# Side-chain swaps in a minibinder against a Bacillus coahuilensis DUF1499 protein

The target was a DUF1499 domain-containing protein from Bacillus coahuilensis, possibly a single domain of it.

Target sequence: MVIQIQNPLTPCKRGSKNCVSSVNNPSHSYSYIEPISFHNTPSSGDILSLIKSELKNDRHATLTEERDHFLHYVFTTSWLNFKDEVYFFHDQNEKVVHIKSSSRIGYYDFHTNRKRLDRIRHAIETNMQIK

Starting binder sequence: QSIEELVAQFSPEIRKAAYELFKKFVEAVGDDKAGDAVHADLLKLKKKYGEDAGKAAMKWINYYMKEKAENQ

Structure prediction before any mutation:
Amino acid sequence: MVIQIQNPLTPCKRGSKNCVSSVNNPSHSYSYIEPISFHNTPSSGDILSLIKSELKNDRHATLTEERDHFLHYVFTTSWLNFKDEVYFFHDQNEKVVHIKSSSRIGYYDFHTNRKRLDRIRHAIETNMQIK
Amino acid sequence: QSIEELVAQFSPEIRKAAYELFKKFVEAVGDDKAGDAVHADLLKLKKKYGEDAGKAAMKWINYYMKEKAENQ
């Protein structure tokens, strides 16, 4: 018997200019971002620990919820103290971490949400490749 | 709520400076390099006039982007 943990992340709203997620339709490229992929198969605990270690010293990041396979952070932007909701979900079957970053309010983010997730992905991939 | 009401809390000097930045934003829509330049100018506006100028500029920007999203 296999118990499946459902992905709690939801797509960004249509036409949004302040949200990106890996659960959006890839053909809608503005809001779509690729998930973090792993070619080895670390446990969910190891993957979540790696993400937490990467964000541990980020003064703008606050961990607000952790569940099995899932992390929720709130980021405060340095430029006007906006709050962004950032989510990570490890999908064991697809061997990816689904990601979403969206601004709590407003309609435009100067690409902050995408730049944040790109930075985090590159840091995670670099740490894995260095070893 | 009208854009005049959204920015009424800011001084005339702040509103003028923020509106000039907003005009640059409108010209930059759809151009990522121009958008990055506007974002940098927003940070300079904040440094020169304080947080209120940044907030005022974002009131215009968000109002504009909301109207565009609702009129499709």

All structures and binding changes described here were computed from predicted interfaces, not measured.

## 1. Mutant p.Ala37Lys

The p.Ala37Lys mutant was expected to bind the target more tightly than the starting design. Position 37 lay in the binder's third helix, and neither alanine nor lysine made a lasting contact with the target, so the contacts did not explain the gain. The swap was carried forward into the running best.

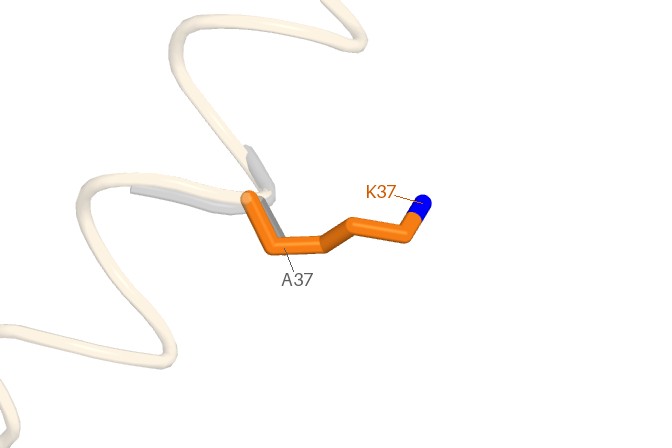
Close-up of p.Ala37Lys, with the old side chain gray and the new one orange; target residues, blue in the close-ups, are too distant to appear here. Dashes in these pictures mark polar contacts in a single prediction; the text follows the consensus of the predictions, so the two can differ.

## 2. Mutant p.Phe25Tyr with p.Met65Ser

Here p.Phe25Tyr and p.Met65Ser were examined together, and predicted binding was greatly diminished. Phe25, in the binder's second helix, had rested against target Tyr108 and Phe110, while Met65, in the fourth, had lain against target Lys17, Tyr107 and Tyr108. The mutant could not be placed reliably on the target. A hydroxyl added among aromatic rings or the loss of methionine's long nonpolar chain could have been responsible, and neither swap was kept.

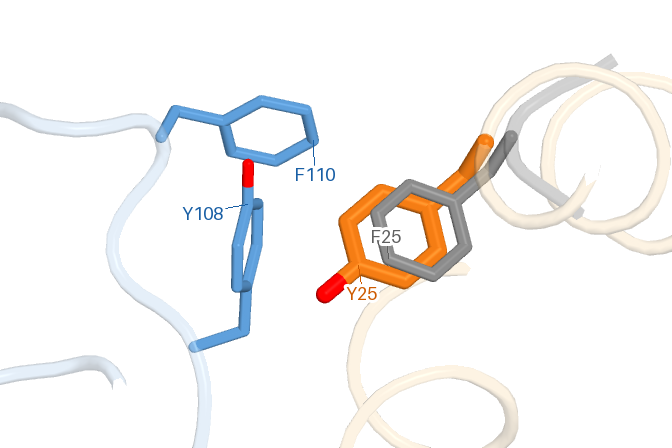
Close-up of p.Phe25Tyr laid onto the earlier design's pose, with target Tyr108 and Phe110.

## 3. Mutant p.Phe25Lys

What p.Phe25Lys did to modelled binding, relative to the running best, was reduce it sharply. No dependable complex emerged. The swap put a flexible, charged chain where a flat ring had met target Tyr108 and Phe110, probably a poor match for that aromatic surface. Phe25 was retained.

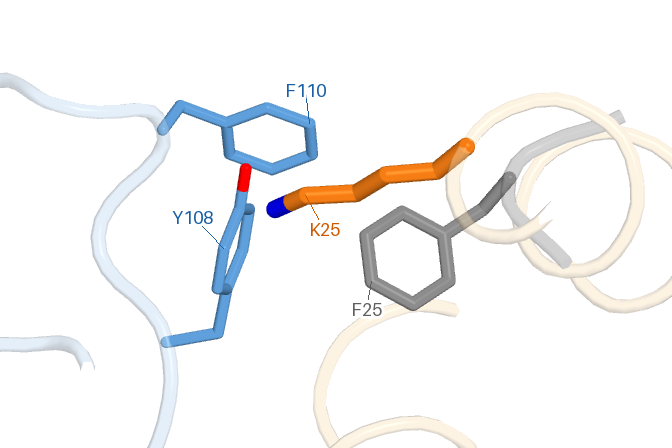
Close-up of p.Phe25Lys laid onto the earlier design's pose, with target Tyr108 and Phe110.

## 4. Mutant p.Glu51Gly

Per the model, p.Glu51Gly probably did little to alter affinity for the target. Glu51, in the binder's fourth helix, had only grazed target Leu80 and Asn81, and glycine still brushed Leu80. The glutamate apparently contributed little in this design, and the running best was unchanged.

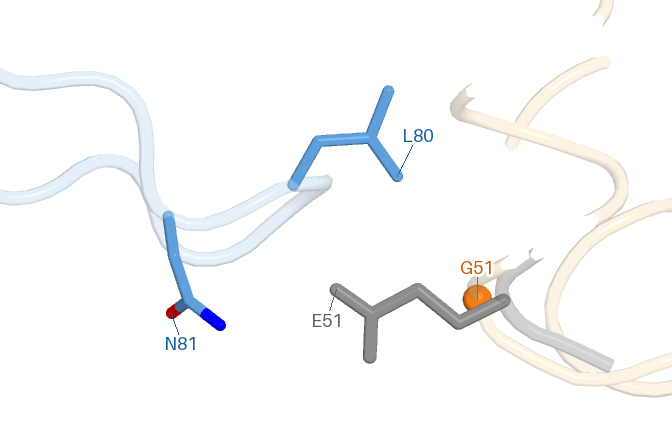
Close-up of p.Glu51Gly with target Leu80 and Asn81.

## 5. Mutant p.Asn62Ser

The p.Asn62Ser mutant was expected to bind far more weakly than the running best. Asn62, in the binder's fourth helix, had sat against target Gly106 and hydrogen-bonded to the backbone of Tyr107 and Tyr108. With serine, the binding position became uncertain. An asparagine amide can both donate and accept hydrogen bonds, and the shorter serine probably could not reach the same partners in this loop. The swap was discarded.

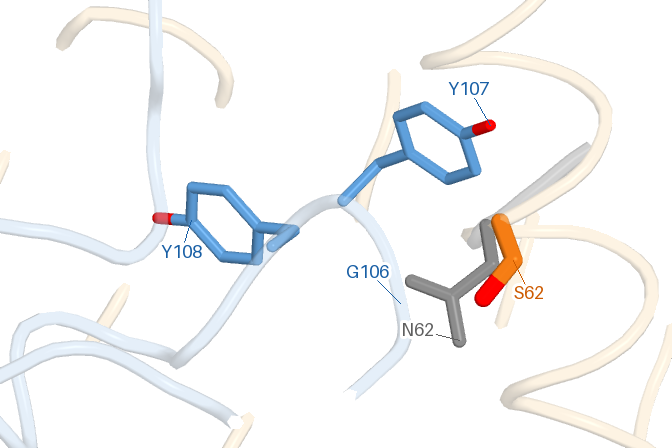
Close-up of p.Asn62Ser laid onto the earlier design's pose, with target Gly106, Tyr107 and Tyr108.

## 6. Mutant p.Asp36Ile

When p.Asp36Ile was examined, predicted binding was severely diminished. Asp36, in the binder's third helix, had formed a salt bridge with Lys115 in a target helix, whereas the mutant had no reliable placement. A branched hydrocarbon offers nothing to a lysine's charged tip, which suggested that this site needed a polar side chain. Asp36 stayed.

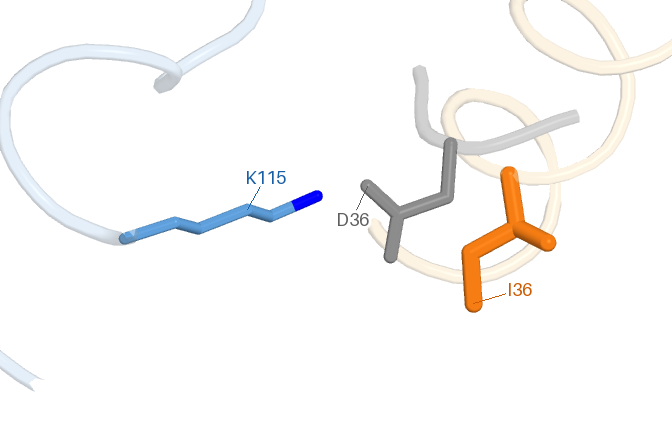
Close-up of p.Asp36Ile laid onto the earlier design's pose, with target Lys115.

## 7. Mutant p.Phe25Leu

What p.Phe25Leu did to computed binding was reduce it greatly relative to the running best. The mutant could not be positioned with any certainty, although leucine preserved the nonpolar character of the site. Together with the lysine result, this suggested that target Tyr108 and Phe110 called for the size and flat face of phenylalanine, beyond hydrophobicity alone. The swap was not kept.

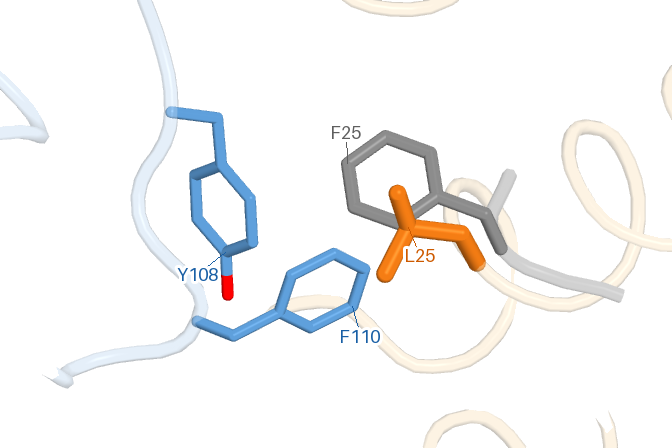
Close-up of p.Phe25Leu laid onto the earlier design's pose, with target Tyr108 and Phe110.

## 8. Mutant p.Lys55Tyr

Per the model, p.Lys55Tyr probably boosted affinity for the target by a large margin. Lys55, in the binder's fourth helix, had made only glancing contact with target Leu80. Tyrosine lay against that leucine and hydrogen-bonded to its backbone, while binder Met58 lost its own contact with Leu80. A ring bearing a hydroxyl plausibly suited a spot that offered both a nonpolar side chain and an accessible backbone. This mutant became the running best.

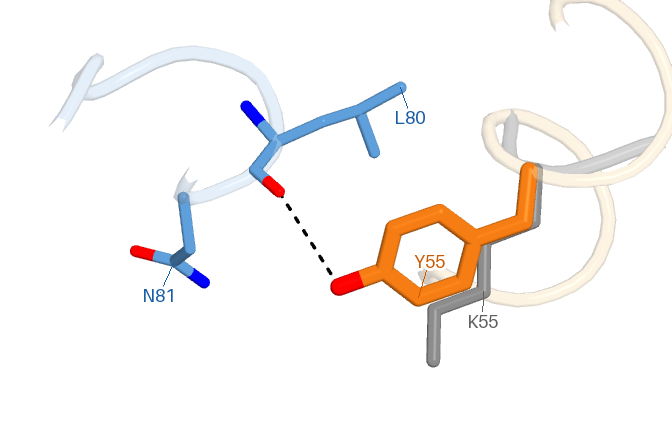
Close-up of p.Lys55Tyr with target Leu80 and Asn81.

## 9. Mutant p.Leu43Ile

The p.Leu43Ile mutant was expected to bind about as tightly as the running best. Both isomers, in the binder's third helix, rested against target Trp79, and binder Lys46 picked up a contact with target Leu80 in the mutant. The tryptophan seemed to accept either aliphatic shape. Leu43 was retained.

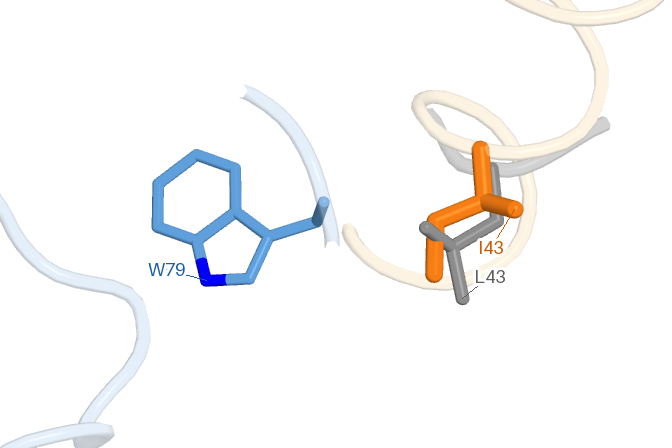
Close-up of p.Leu43Ile with target Trp79.

## 10. Mutant p.Glu51Arg with p.Tyr55Glu

Here p.Glu51Arg and p.Tyr55Glu were examined together, and predicted binding was diminished. In the running best, binder Glu51 now hydrogen-bonded to target Asn81, and arginine traded that bond for contact with target Leu80. Glu55 only skimmed Leu80, lacking the tyrosine's close fit and backbone hydrogen bond, and binder Met58 returned to that leucine. Losing the tyrosine was a likely cause, given its earlier benefit, but the swaps were not separated. Both were dropped.

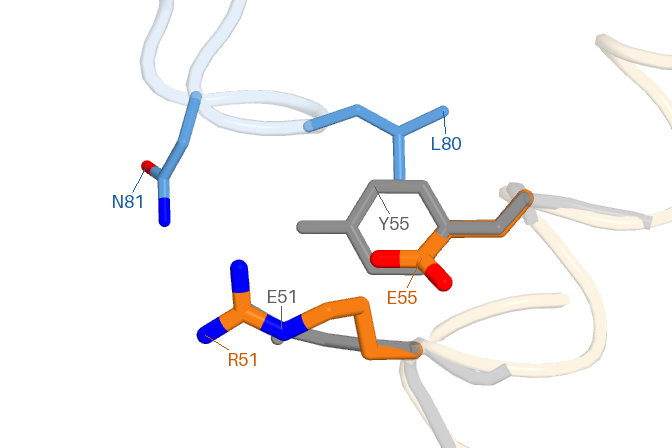
Close-up of p.Glu51Arg and p.Tyr55Glu with target Leu80 and Asn81.

## 11. Mutant p.Gly35Ile with p.Glu51Leu

What p.Gly35Ile and p.Glu51Leu together did to modelled binding was improve it over the running best. Gly35, in the binder's third helix, had scarcely reached target Phe110, whereas isoleucine nestled against both Tyr108 and Phe110. Leu51 gave up the hydrogen bond to target Asn81 and only brushed Leu80 and Asn81, while binder Tyr55 gained contact with target Phe82. Fuller coverage of the aromatic loop was a plausible explanation, although neither swap could be credited alone. Both entered the running best.

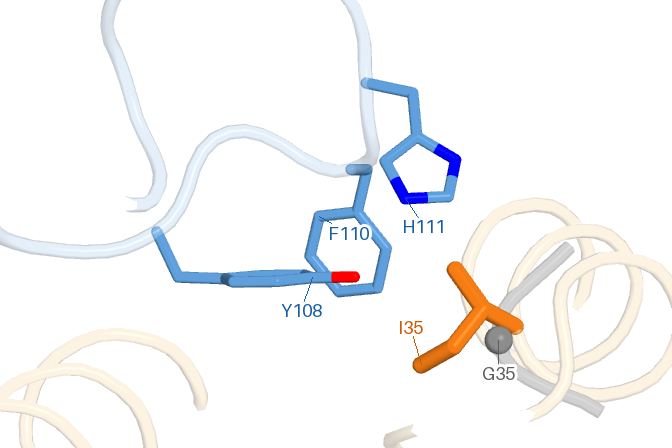
Close-up of p.Gly35Ile with target Tyr108, Phe110 and His111.

## 12. Mutant p.Asn62Met

Per the model, p.Asn62Met probably lowered affinity steeply. Methionine kept the contact with target Gly106 and reached Phe82, but the hydrogen bonds to the backbone of Tyr107 and Tyr108 were gone. Binder Tyr55 also lost target Phe82, while binder Met58 regained target Leu80. As with serine, the result pointed to the amide's fit to the loop backbone, which nonpolar contact apparently could not replace. Asn62 was retained.

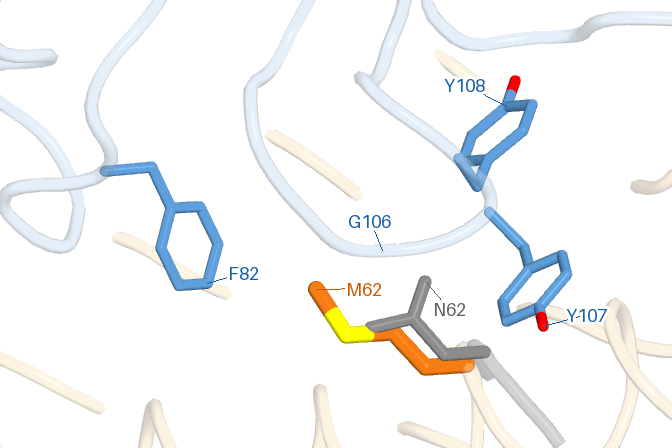
Close-up of p.Asn62Met with target Phe82, Gly106, Tyr107 and Tyr108.

## 13. Mutant p.Asp36His

The p.Asp36His mutant was expected to bind roughly as tightly as the running best. The salt bridge to target Lys115 disappeared, and histidine made only faint contact with that residue. The charge pair therefore seemed dispensable, and the earlier loss with isoleucine more likely reflected its nonpolar or branched character. The running best was unchanged.

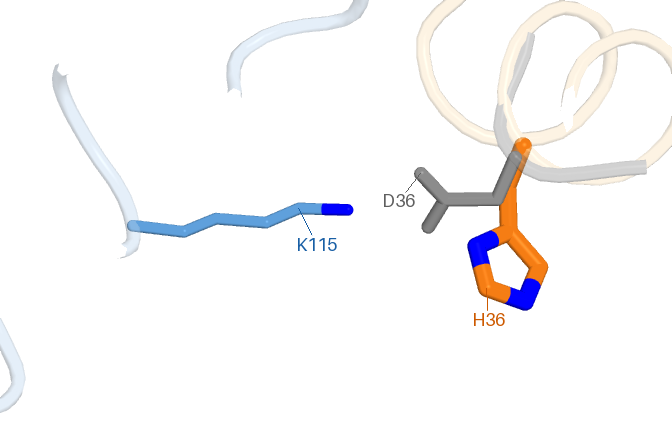
Close-up of p.Asp36His with target Lys115.

## 14. Mutant p.Lys66Leu

When p.Lys66Leu was examined, predicted binding was essentially unaffected. Lysine and leucine, in the binder's fourth helix, each lay against target Tyr107, and binder Asn62 gained side contact with that tyrosine in the mutant. The lysine had probably contributed through its hydrocarbon stem, which leucine could imitate. The swap was not adopted.

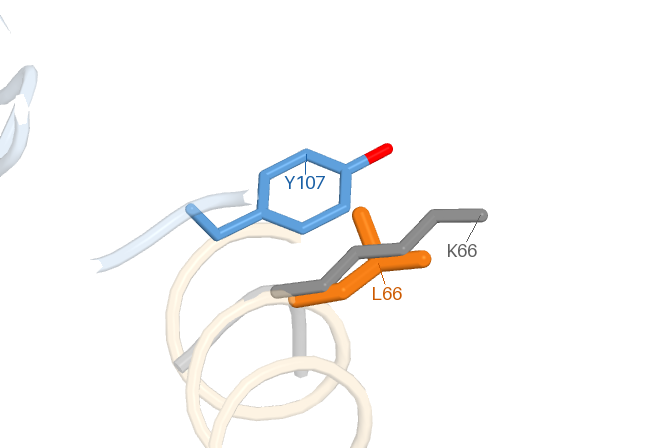
Close-up of p.Lys66Leu with target Tyr107.

## 15. Mutant p.Ile35Pro

What p.Ile35Pro did to computed binding, relative to the running best, was reduce it. Proline met target His111 in place of Tyr108 and Phe110, and binder Phe25 and Ile61 both lost contact with Phe110. Proline has a short reach and can distort a helix, so it may have loosened the whole cluster around that ring. Ile35 stayed.

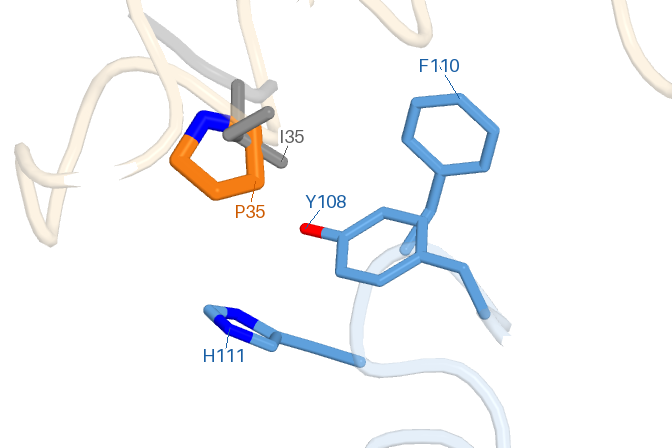
Close-up of p.Ile35Pro with target Tyr108, Phe110 and His111.

## 16. Mutant p.His39Ser with p.Asn62Met

Per the model, p.His39Ser combined with p.Asn62Met probably lowered affinity drastically. His39, in the binder's third helix, had touched both target Trp79 and Phe110, and Asn62 had bonded to the backbone of target Tyr107 and Tyr108. No trustworthy complex was obtained. Because p.Asn62Met alone had already caused a large predicted loss, the effect of removing the histidine ring remained unknown. Neither swap was kept.

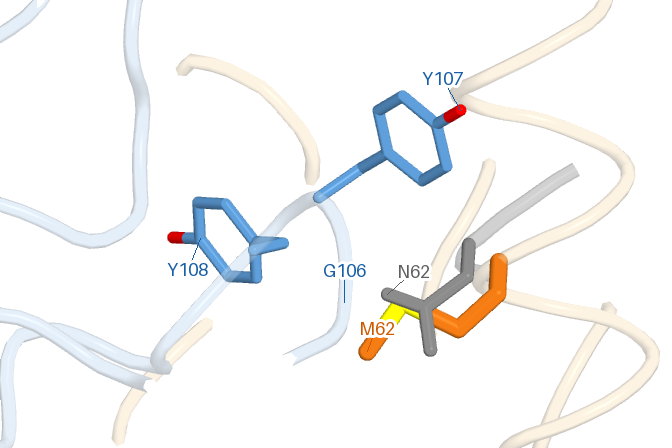
Close-up of p.Asn62Met laid out with target Gly106, Tyr107 and Tyr108.

## 17. Mutant p.Asp36Asn

The p.Asp36Asn mutant was expected to bind with much the same strength as the running best. Asparagine replaced the salt bridge to target Lys115 with a hydrogen bond. Alongside the histidine and isoleucine results, this suggested that polarity mattered more here than negative charge. Asp36 was retained.

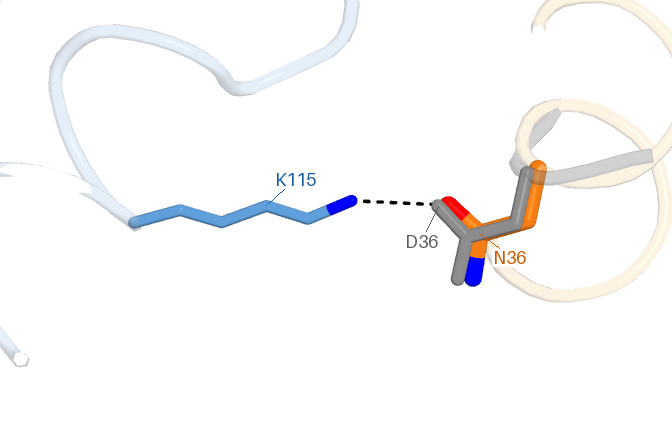
Close-up of p.Asp36Asn with target Lys115.

## 18. Mutant p.Gly54Asn

Here p.Gly54Asn was examined, and predicted binding was greatly diminished. Gly54, in the binder's fourth helix, had just skirted target Leu80. Asparagine formed a hydrogen bond to the backbone of target Trp79, and binder Leu51 settled against Leu80. However, binder Lys46 and Tyr55 lost their backbone bonds to Trp79 and Leu80, respectively, and binder Met58 lost target Phe82. The added side chain probably crowded a loop that glycine had allowed to approach closely. The swap was discarded.

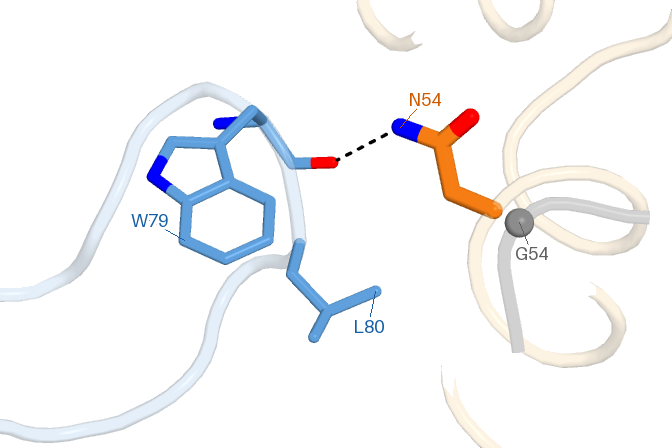
Close-up of p.Gly54Asn with target Trp79 and Leu80.

## Final design and what the predictions favored

The best design overall came from mutant 11 and carried p.Gly35Ile, p.Ala37Lys, p.Glu51Leu and p.Lys55Tyr. It was predicted to bind far better than the starting design, with a confidently modelled interface.

Final binder sequence: QSIEELVAQFSPEIRKAAYELFKKFVEAVGDDKAIDKVHADLLKLKKKYGLDAGYAAMKWINYYMKEKAENQ

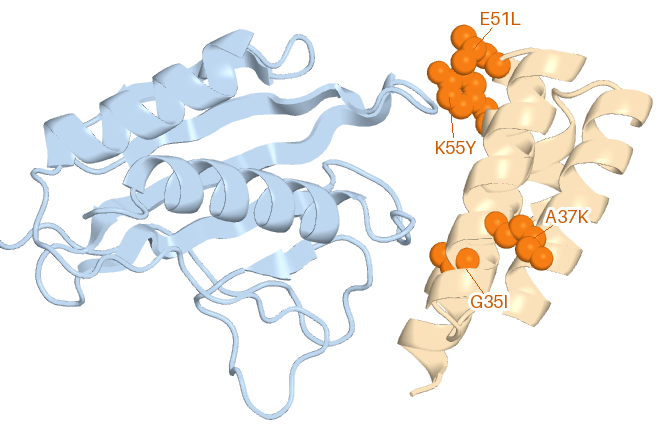
The whole final complex, with the target pale blue, the binder pale orange and the side chains that differ from the start as orange spheres.

The predictions favored a binder that covered the target's aromatic loop residues with close-fitting, largely nonpolar side chains. Around target Tyr108 and Phe110, this meant phenylalanine at binder position 25 and, less certainly, isoleucine at 35, alongside Val38 and Ile61. Binder His39, Leu42 and Met58 bridged target Trp79 and Phe110, and binder Met65 covered target Lys17, Tyr107 and Tyr108, although none of these supporting residues was tested alone.

The predictions also favored hydrogen bonds to the target's loop backbone. Asparagine at binder position 62 engaged Tyr107 and Tyr108, and tyrosine at 55 bonded to Leu80 while resting against Leu80 and Phe82. Binder Lys46, which was never swapped, bonded to Ser78 and Trp79. Binder position 36 appeared to need a polar partner for target Lys115, charged or neutral, while position 43 accepted leucine or isoleucine and position 66 lysine or leucine. Lysine was favored at 37 for no evident reason.

The changes to avoid, according to the predictions, were removing the ring at binder position 25, replacing the amide at 62, and placing isoleucine at 36 or proline at 35. Position 54 appeared best left as glycine, since the new hydrogen bond made there came at the expense of established ones.